Reshaping a nanobody against HPr

The target, phosphocarrier protein HPr from Psittacicella: MTVSKDLIITAPHGIHMRPATAFAKAAKEFESKVTITAAGETVSAKSPVKIISLNLAKDTAITLTCDGADEEKALETLSALINTLE

The starting design, a nanobody: QVQLQESGGGLVQAGGSLRLSCAASGRTFSILIMGWFRQAPGKEREFVAAVLRSGDGAYYADSVKGRFTISRDNAKNTVFLQMNSLKPEDTAVYYCAGMRRLLPINREENYDYWGKGTQVTVSS

Predicted starting complex, target first:
């Protein structure tokens, strides 16, 4: 089973290395596979380097996808988190 | 292919309200992020609002926050812009637009489909 949610990046400086590292660390707490899709690319959200490769500027639309036993909790937690990081 | 047609424009006094509709033809409306842009005479076209594919997310230019509401009805292939507390500065041609890829939503070059526009005129 897989769950997804569309989001807009609202962080004023986008998702650079510091917020990417914090987000990946949070994503690693979940058993589920966690991916971010933007601009036709999908990457693991458990890797800060892969997240940064998406170049997620402010106002970018993304899809957050979780797949695993804890997928709904992962999606709920991570979608609430992504725009709070700096 | 998607074709977009706006309606609901017109003349209204300052402080009044209008509701714009944008009807989409084609099979792919539900996979598009939909937006509204506007262009006043002599100005560049500017972002007004966007709504995500599910309808569960709306984003607005600072100049319209709290006054305008974007929404969509995927069953009817329609996007709406409710405009309240209108000001003369809101006078413009309003365009509906659709974006297929997940890109920055406030940049007109990222939108693939465009309507022909509907005139909104706000008199003082």
């Amino acid at each position: 089973m897989t769950v997804s949610k569309d989001l807009i990046i609202t962080a004023p400086h986008g998702i650079h290395m510091r917020p990417a590292t914090a987000f990946a660390k949070a994503a690693k707490e979940f058993e589920s596979k966690v991916t971010i899709t933007a601009a036709g690319e999908t990457v693991s959200a458990k890797s800060p380097v892969k997240i940064i490769s998406l170049n997620l500027a402010k106002d970018t639309a993304i899809t957050l996808t979780c797949d695993g036993a804890d997928e709904e909790k992962a999606l709920e937690t991570l979608s609430a988190l992504i725009n709070t990081l700096e | 292919q998607v074709q977009l047609q706006e309606s609901g424009g017109g003349l209204v006094q300052a402080g009044g309200s209008l509701r714009l509709s944008c009807a989409a033809s084609g099979r792919t409306f539900s996979i598009l992020i939909m937006g509204w842009f506007r262009q006043a005479p002599g100005k560049e076209r500017e972002f007004v609002a966007a709504v995500l594919r599910s309808g569960d997310g709306a984003y607005y230019a600072d100049s319209v926050k709290g006054r305008f509401t974007i929404s969509r009805d995927n069953a009817k292939n329609t996007v709406f812009l409710q405009m309240n507390s209108l000001k003369p500065e809101d006078t413009a041609v309003y365009y509906c637009a659709g974006m297929r890829r997940l890109l920055p939503i406030n940049r007109e070059e990222n939108y693939d489909y465009w309507g022909k526009g509907t005139q909104v005129t706000v008199s003082s």

The site spans the target's strand residues K5 to I9, T37, A38 and D59 to T63, together with nearby loop residues such as T10 and A39. The binder reaches it with CDR2 and CDR3, and its residues are numbered sequentially, not by an antibody scheme. Every structure and outcome here is computed, and none has been confirmed by experiment.

The binder's R53, in CDR2, forms a salt bridge with the target's D6 and a hydrogen bond to T63. Would one expect R to Y at position 53 to bind less well than the starting design? Yes, far weaker binding is predicted. The model cannot place this variant reliably, probably because tyrosine has no positive charge to offer D6.

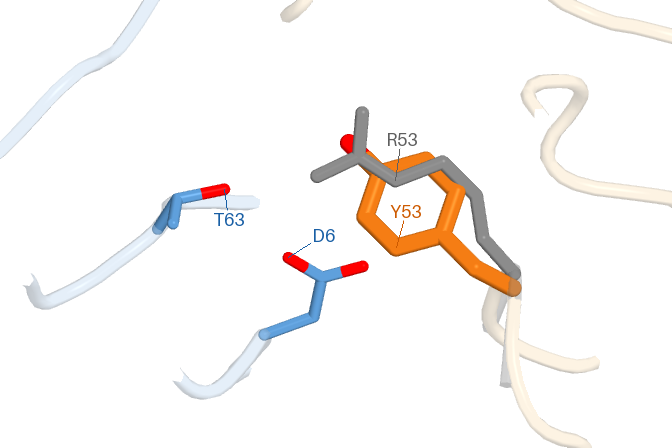
R to Y at position 53, overlaid on the earlier pose near target D6 and T63, with the old side chain gray, the new one orange and target residues blue. Only one of the repeated predictions is pictured each time, with dashes for its possible hydrogen bonds; the description keeps to bonds found in a majority of the models.

If the binder carried R to L at position 53, replacing that same partner of D6 and T63, would binding get stronger? No, it is predicted to weaken greatly. Again no dependable pose emerges. Leucine can form neither of arginine's side-chain bonds, which likely explains the loss.

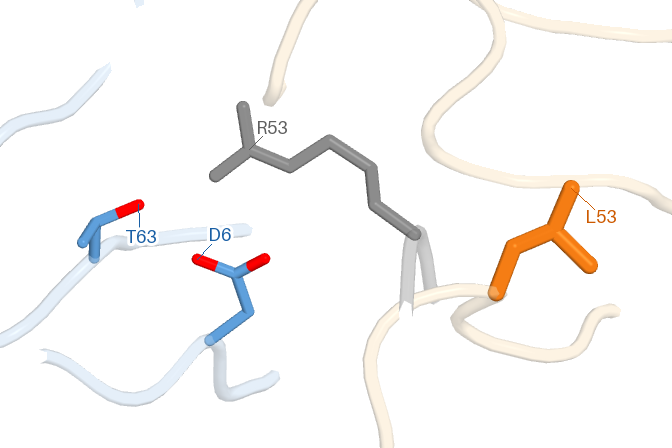
R to L at position 53, with target D6 and T63.

In CDR3, L102 nestles against the target's T37, A38, A61 and I62 and shares a backbone hydrogen bond with A39. Does L to F at position 102 make a tighter or a looser binder? Looser, by prediction. Its placement is uncertain, but a rigid ring may fit poorly among these small and branched side chains.

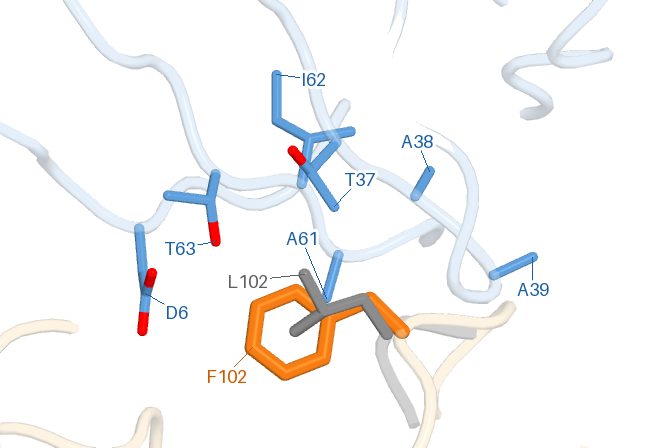
L to F at position 102, with target residues including T37, A38, A61 and I62.

The binder's Y59, in CDR2, rests against the target's I8 and T10. Following Y to Q at position 59, how does binding compare? It is predicted to improve, and this variant becomes the best design so far. Glutamine only grazes the target's I8, T10 and D59, while the binder's I105 gains contact with D59. A slimmer side chain may let CDR3 settle closer.

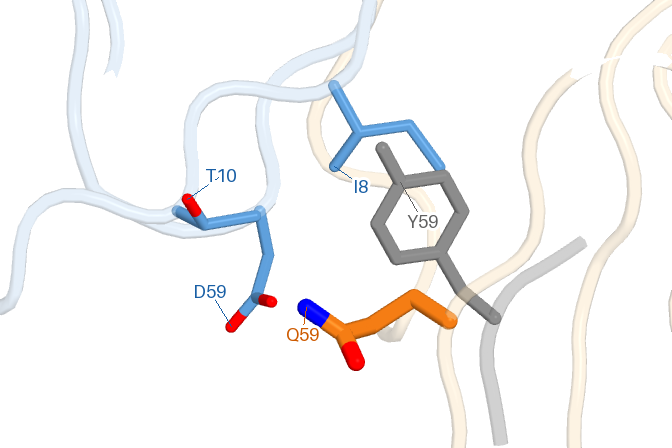
Y to Q at position 59, with target I8, T10 and D59.

I105 in CDR3 now touches the target's I8 and D59 and shares a backbone hydrogen bond with D59. So if I introduce I to Y at position 105, does binding go down? Yes, the prediction drops sharply. Tyrosine keeps those contacts and adds a hydrogen bond to D59, and the binder's Q59 leans on I8. The contacts do not explain the decline, though the ring's bulk may be a burden.

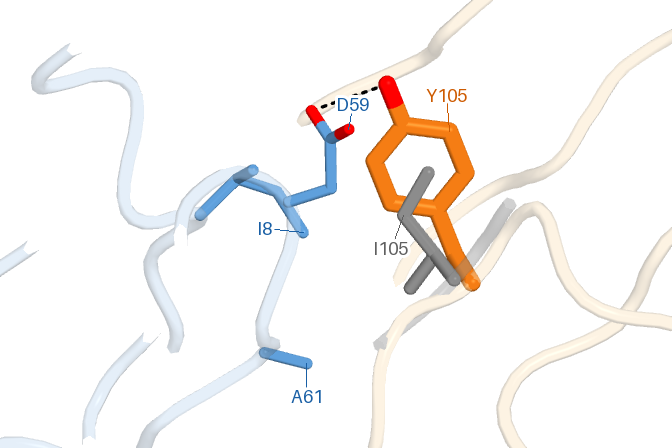
I to Y at position 105, with target I8, D59 and A61.

The CDR3 residue L103 lies against the target's A39, its backbone hydrogen-bonded to that of A61. Would one expect L to N at position 103 to bind less well than the best design so far? Yes, weaker binding is expected. The backbone bond survives but the A39 contact goes, suggesting that a short polar side chain covers alanine less well than leucine does.

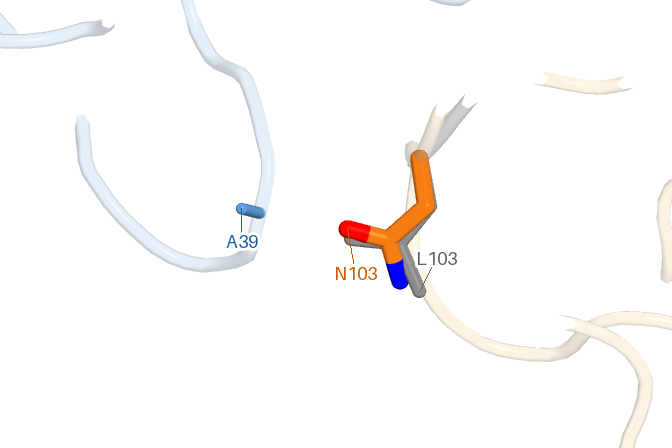
L to N at position 103, with target A39.

L52 in CDR2 lies along the target's D6, L7 and I8. If the binder carried L to N at position 52, would binding get stronger? No, it is predicted to weaken. Asparagine keeps only I8. The binder's D56 gains a salt bridge with K5 and its Q59 meets I8, but these apparently cannot offset the lost contact with D6 and L7.

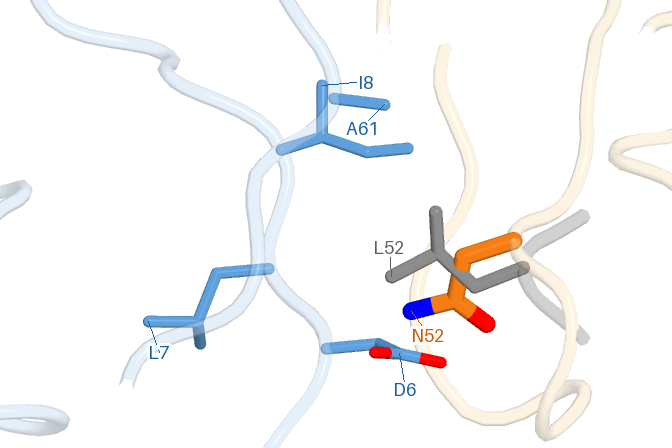
L to N at position 52, with target D6, L7, I8 and A61.

The binder's P104 brushes the target's D59 and T60, while I105 touches I8 and D59 and bonds to the latter's backbone. With P to L at position 104 and I to L at position 105, is the variant tighter or looser? Much looser, in the prediction, and with no reliable pose. Losing proline's rigidity or isoleucine's branching near the backbone could unsettle CDR3, but the two effects cannot be separated.

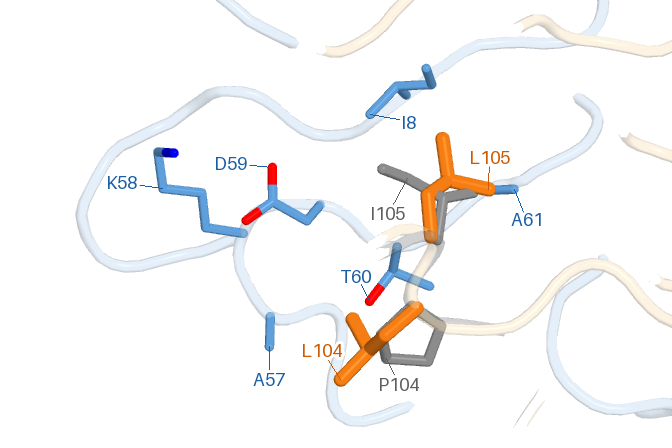
P to L at position 104 and I to L at position 105, overlaid on the earlier pose near target I8, D59 and T60.

N106 in CDR3 sits against the target's D59 and hydrogen-bonds to it. Following N to Y at position 106, how does the binder compare with the best design so far? Its predicted binding is far worse, and the model finds no trustworthy arrangement. A compact amide probably serves this aspartate in a way that a long aromatic side chain cannot.

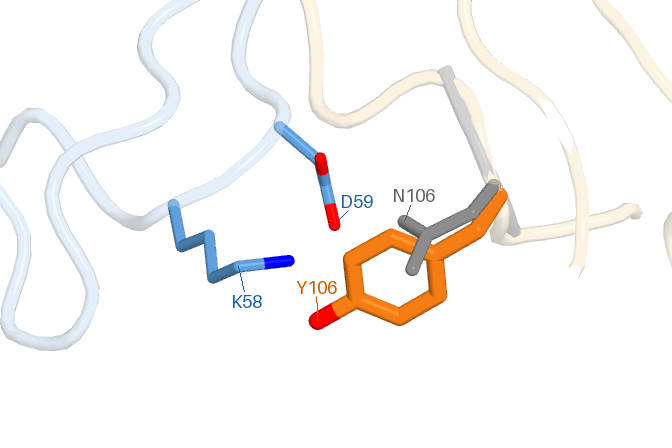
N to Y at position 106, with target K58 and D59.

P104 still skims the target's D59 and T60, and I105 still meets I8 and D59. So if I introduce P to K at position 104 and I to V at position 105, does binding go down? No, it is predicted to rise, and both substitutions are carried forward. Lysine lies against D59, while valine retains just the backbone bond to it. Positive charge near an aspartate may help, although no salt bridge appears, as may a smaller branched neighbour. Neither substitution can be credited alone.

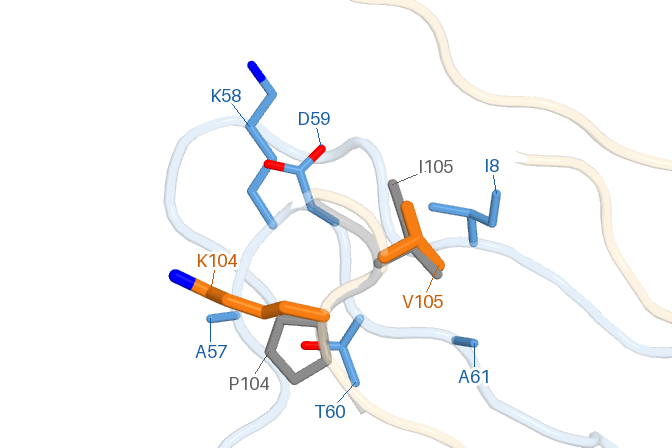
P to K at position 104 and I to V at position 105, with target residues including I8, D59 and T60.

The binder's R53 continues to pair with the target's D6 and T63. Would one expect R to K at position 53 to bind less well than the best design so far? Yes, weaker binding is predicted. Lysine keeps the charge, yet makes only glancing contact with D6 and loses T63. Arginine's reach and its broad, hydrogen-bonding tip thus seem to matter as well.

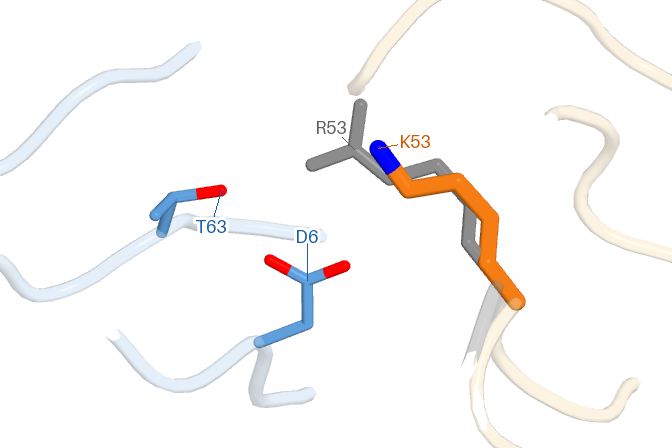
R to K at position 53, with target D6 and T63.

L103 covers the target's A39 and bonds to the backbone of A61. If the binder carried L to W at position 103, would binding get stronger? No, the model has it weakening. Tryptophan keeps both contacts and adds A38 and T60, and the binder's R101 reaches A39. However, L102 loses T37 and I62, and K104 loses D59, so the large ring appears to gain ground at its neighbours' expense.

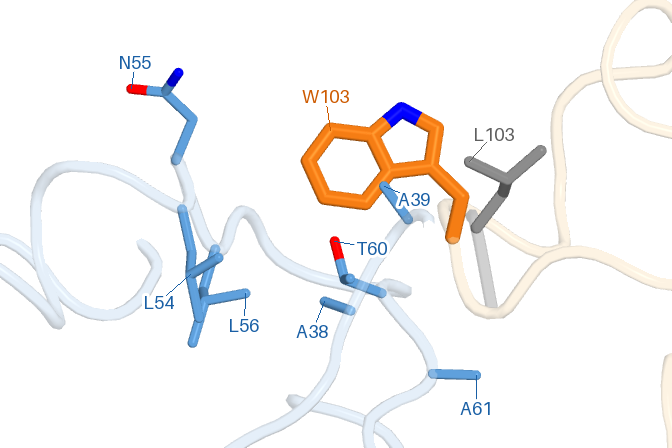
L to W at position 103, with target residues including A38, A39, T60 and A61.

R101 in CDR3 has no steady partner on the target, whereas L103 has A39 and A61. With R to L at position 101 and L to G at position 103, is the variant tighter or looser? The prediction is looser. L101 just reaches the target's G40, G103 keeps only the backbone bond to A61, and L102 loses T37. Removing the side chain at 103 is a plausible cause, though either substitution could contribute.

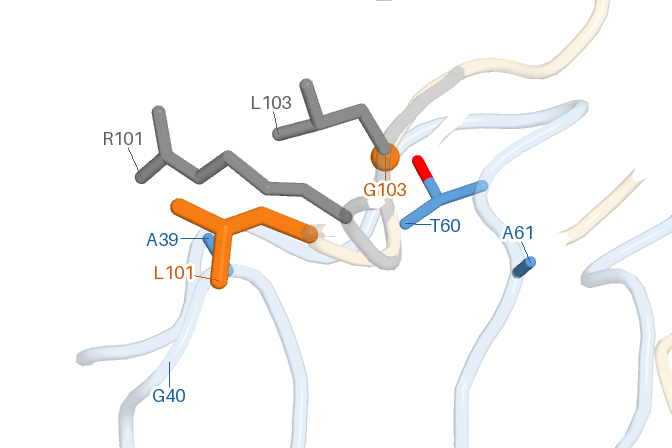
R to L at position 101 and L to G at position 103, with target A39, G40, T60 and A61.

The binder's V105 shares a backbone hydrogen bond with the target's D59. Following V to W at position 105, how does binding compare? It is predicted to be far worse, with no convincing pose. Together with the tyrosine variant, this suggests that large rings are poorly accommodated so close to the paired backbones.

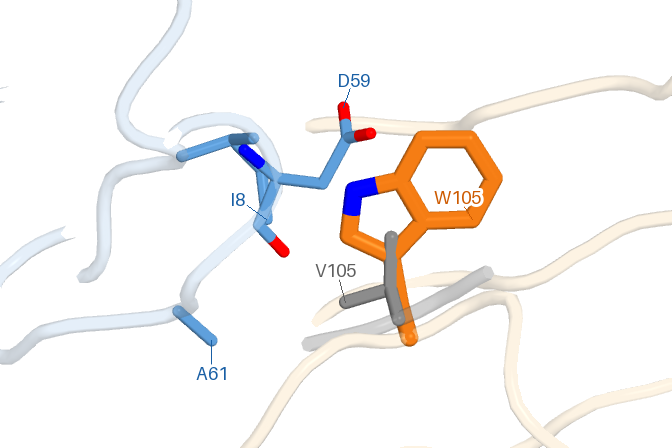
V to W at position 105, with target I8, D59 and A61.

L52 still rests on the target's D6, L7 and I8. So if I introduce L to S at position 52, does binding go down? No, predicted binding goes up, and this becomes the best design so far. Serine gives up I8 but keeps D6 and L7 and hydrogen-bonds to the backbone of D6. The binder's R53 and S54 also close in on D6, with S54 adding a bond from its own backbone. Serine's small size probably lets CDR2 approach the strand in a way that asparagine, though also polar, does not.

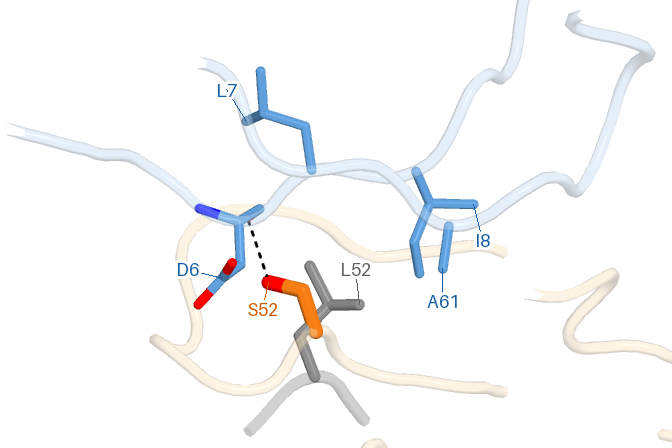
L to S at position 52, with target D6, L7, I8 and A61.

S54 in CDR2 now touches the target's D6, with hydrogen bonds involving each residue's backbone. Would one expect S to T at position 54 to bind less well? No, comparable binding is predicted, and serine stays. Threonine keeps the contact with D6 but not the hydrogen bonds, so these may be dispensable, or its extra methyl group may compensate.

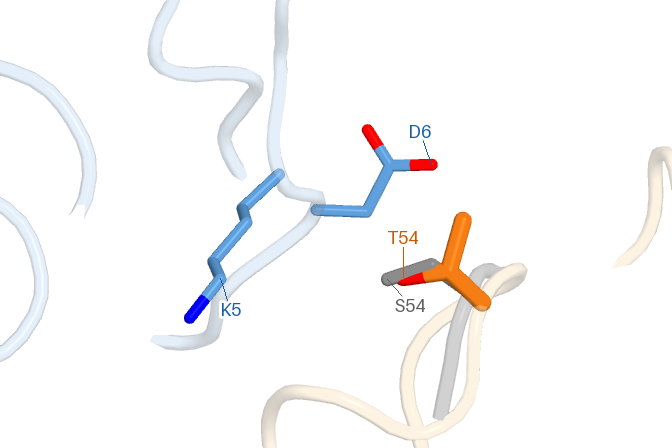
S to T at position 54, with target K5 and D6.

The best design overall carries L to S at position 52, Y to Q at position 59, P to K at position 104 and I to V at position 105. It is predicted to bind far better than the start, and its interface is modelled with confidence. In that model, the binder's G57 pairs its backbone with the target's D6, Q59 hydrogen-bonds to the target's D59, and V105 touches I8 and D59.

The final sequence: QVQLQESGGGLVQAGGSLRLSCAASGRTFSILIMGWFRQAPGKEREFVAAVSRSGDGAQYADSVKGRFTISRDNAKNTVFLQMNSLKPEDTAVYYCAGMRRLLKVNREENYDYWGKGTQVTVSS

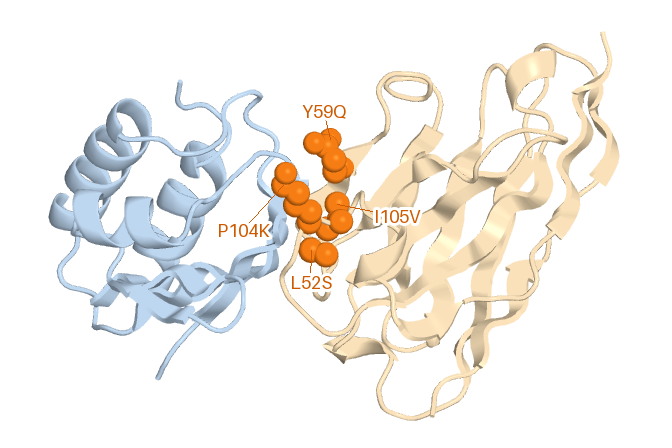
The whole final complex, with the target pale blue, the binder pale orange and the side chains that differ from the start as orange spheres.

What does this target want from a binder? The predictions favor a close approach to its strands, supported by backbone hydrogen bonds to D6, A39, D59 and A61. In CDR2, they favor a small serine at 52, arginine at 53 to link the target's D6 and T63, serine or threonine at 54, and glutamine over tyrosine at 59. In CDR3, they favor leucines at 102 and 103 for the patch around the target's A38, A39 and I62, the lysine and valine pair at 104 and 105, and asparagine at 106 facing D59. They argue against replacing R53, even with lysine, against asparagine at 52 or 103, and against aromatic rings at 102, 103, 105 or 106, even when a ring adds contacts.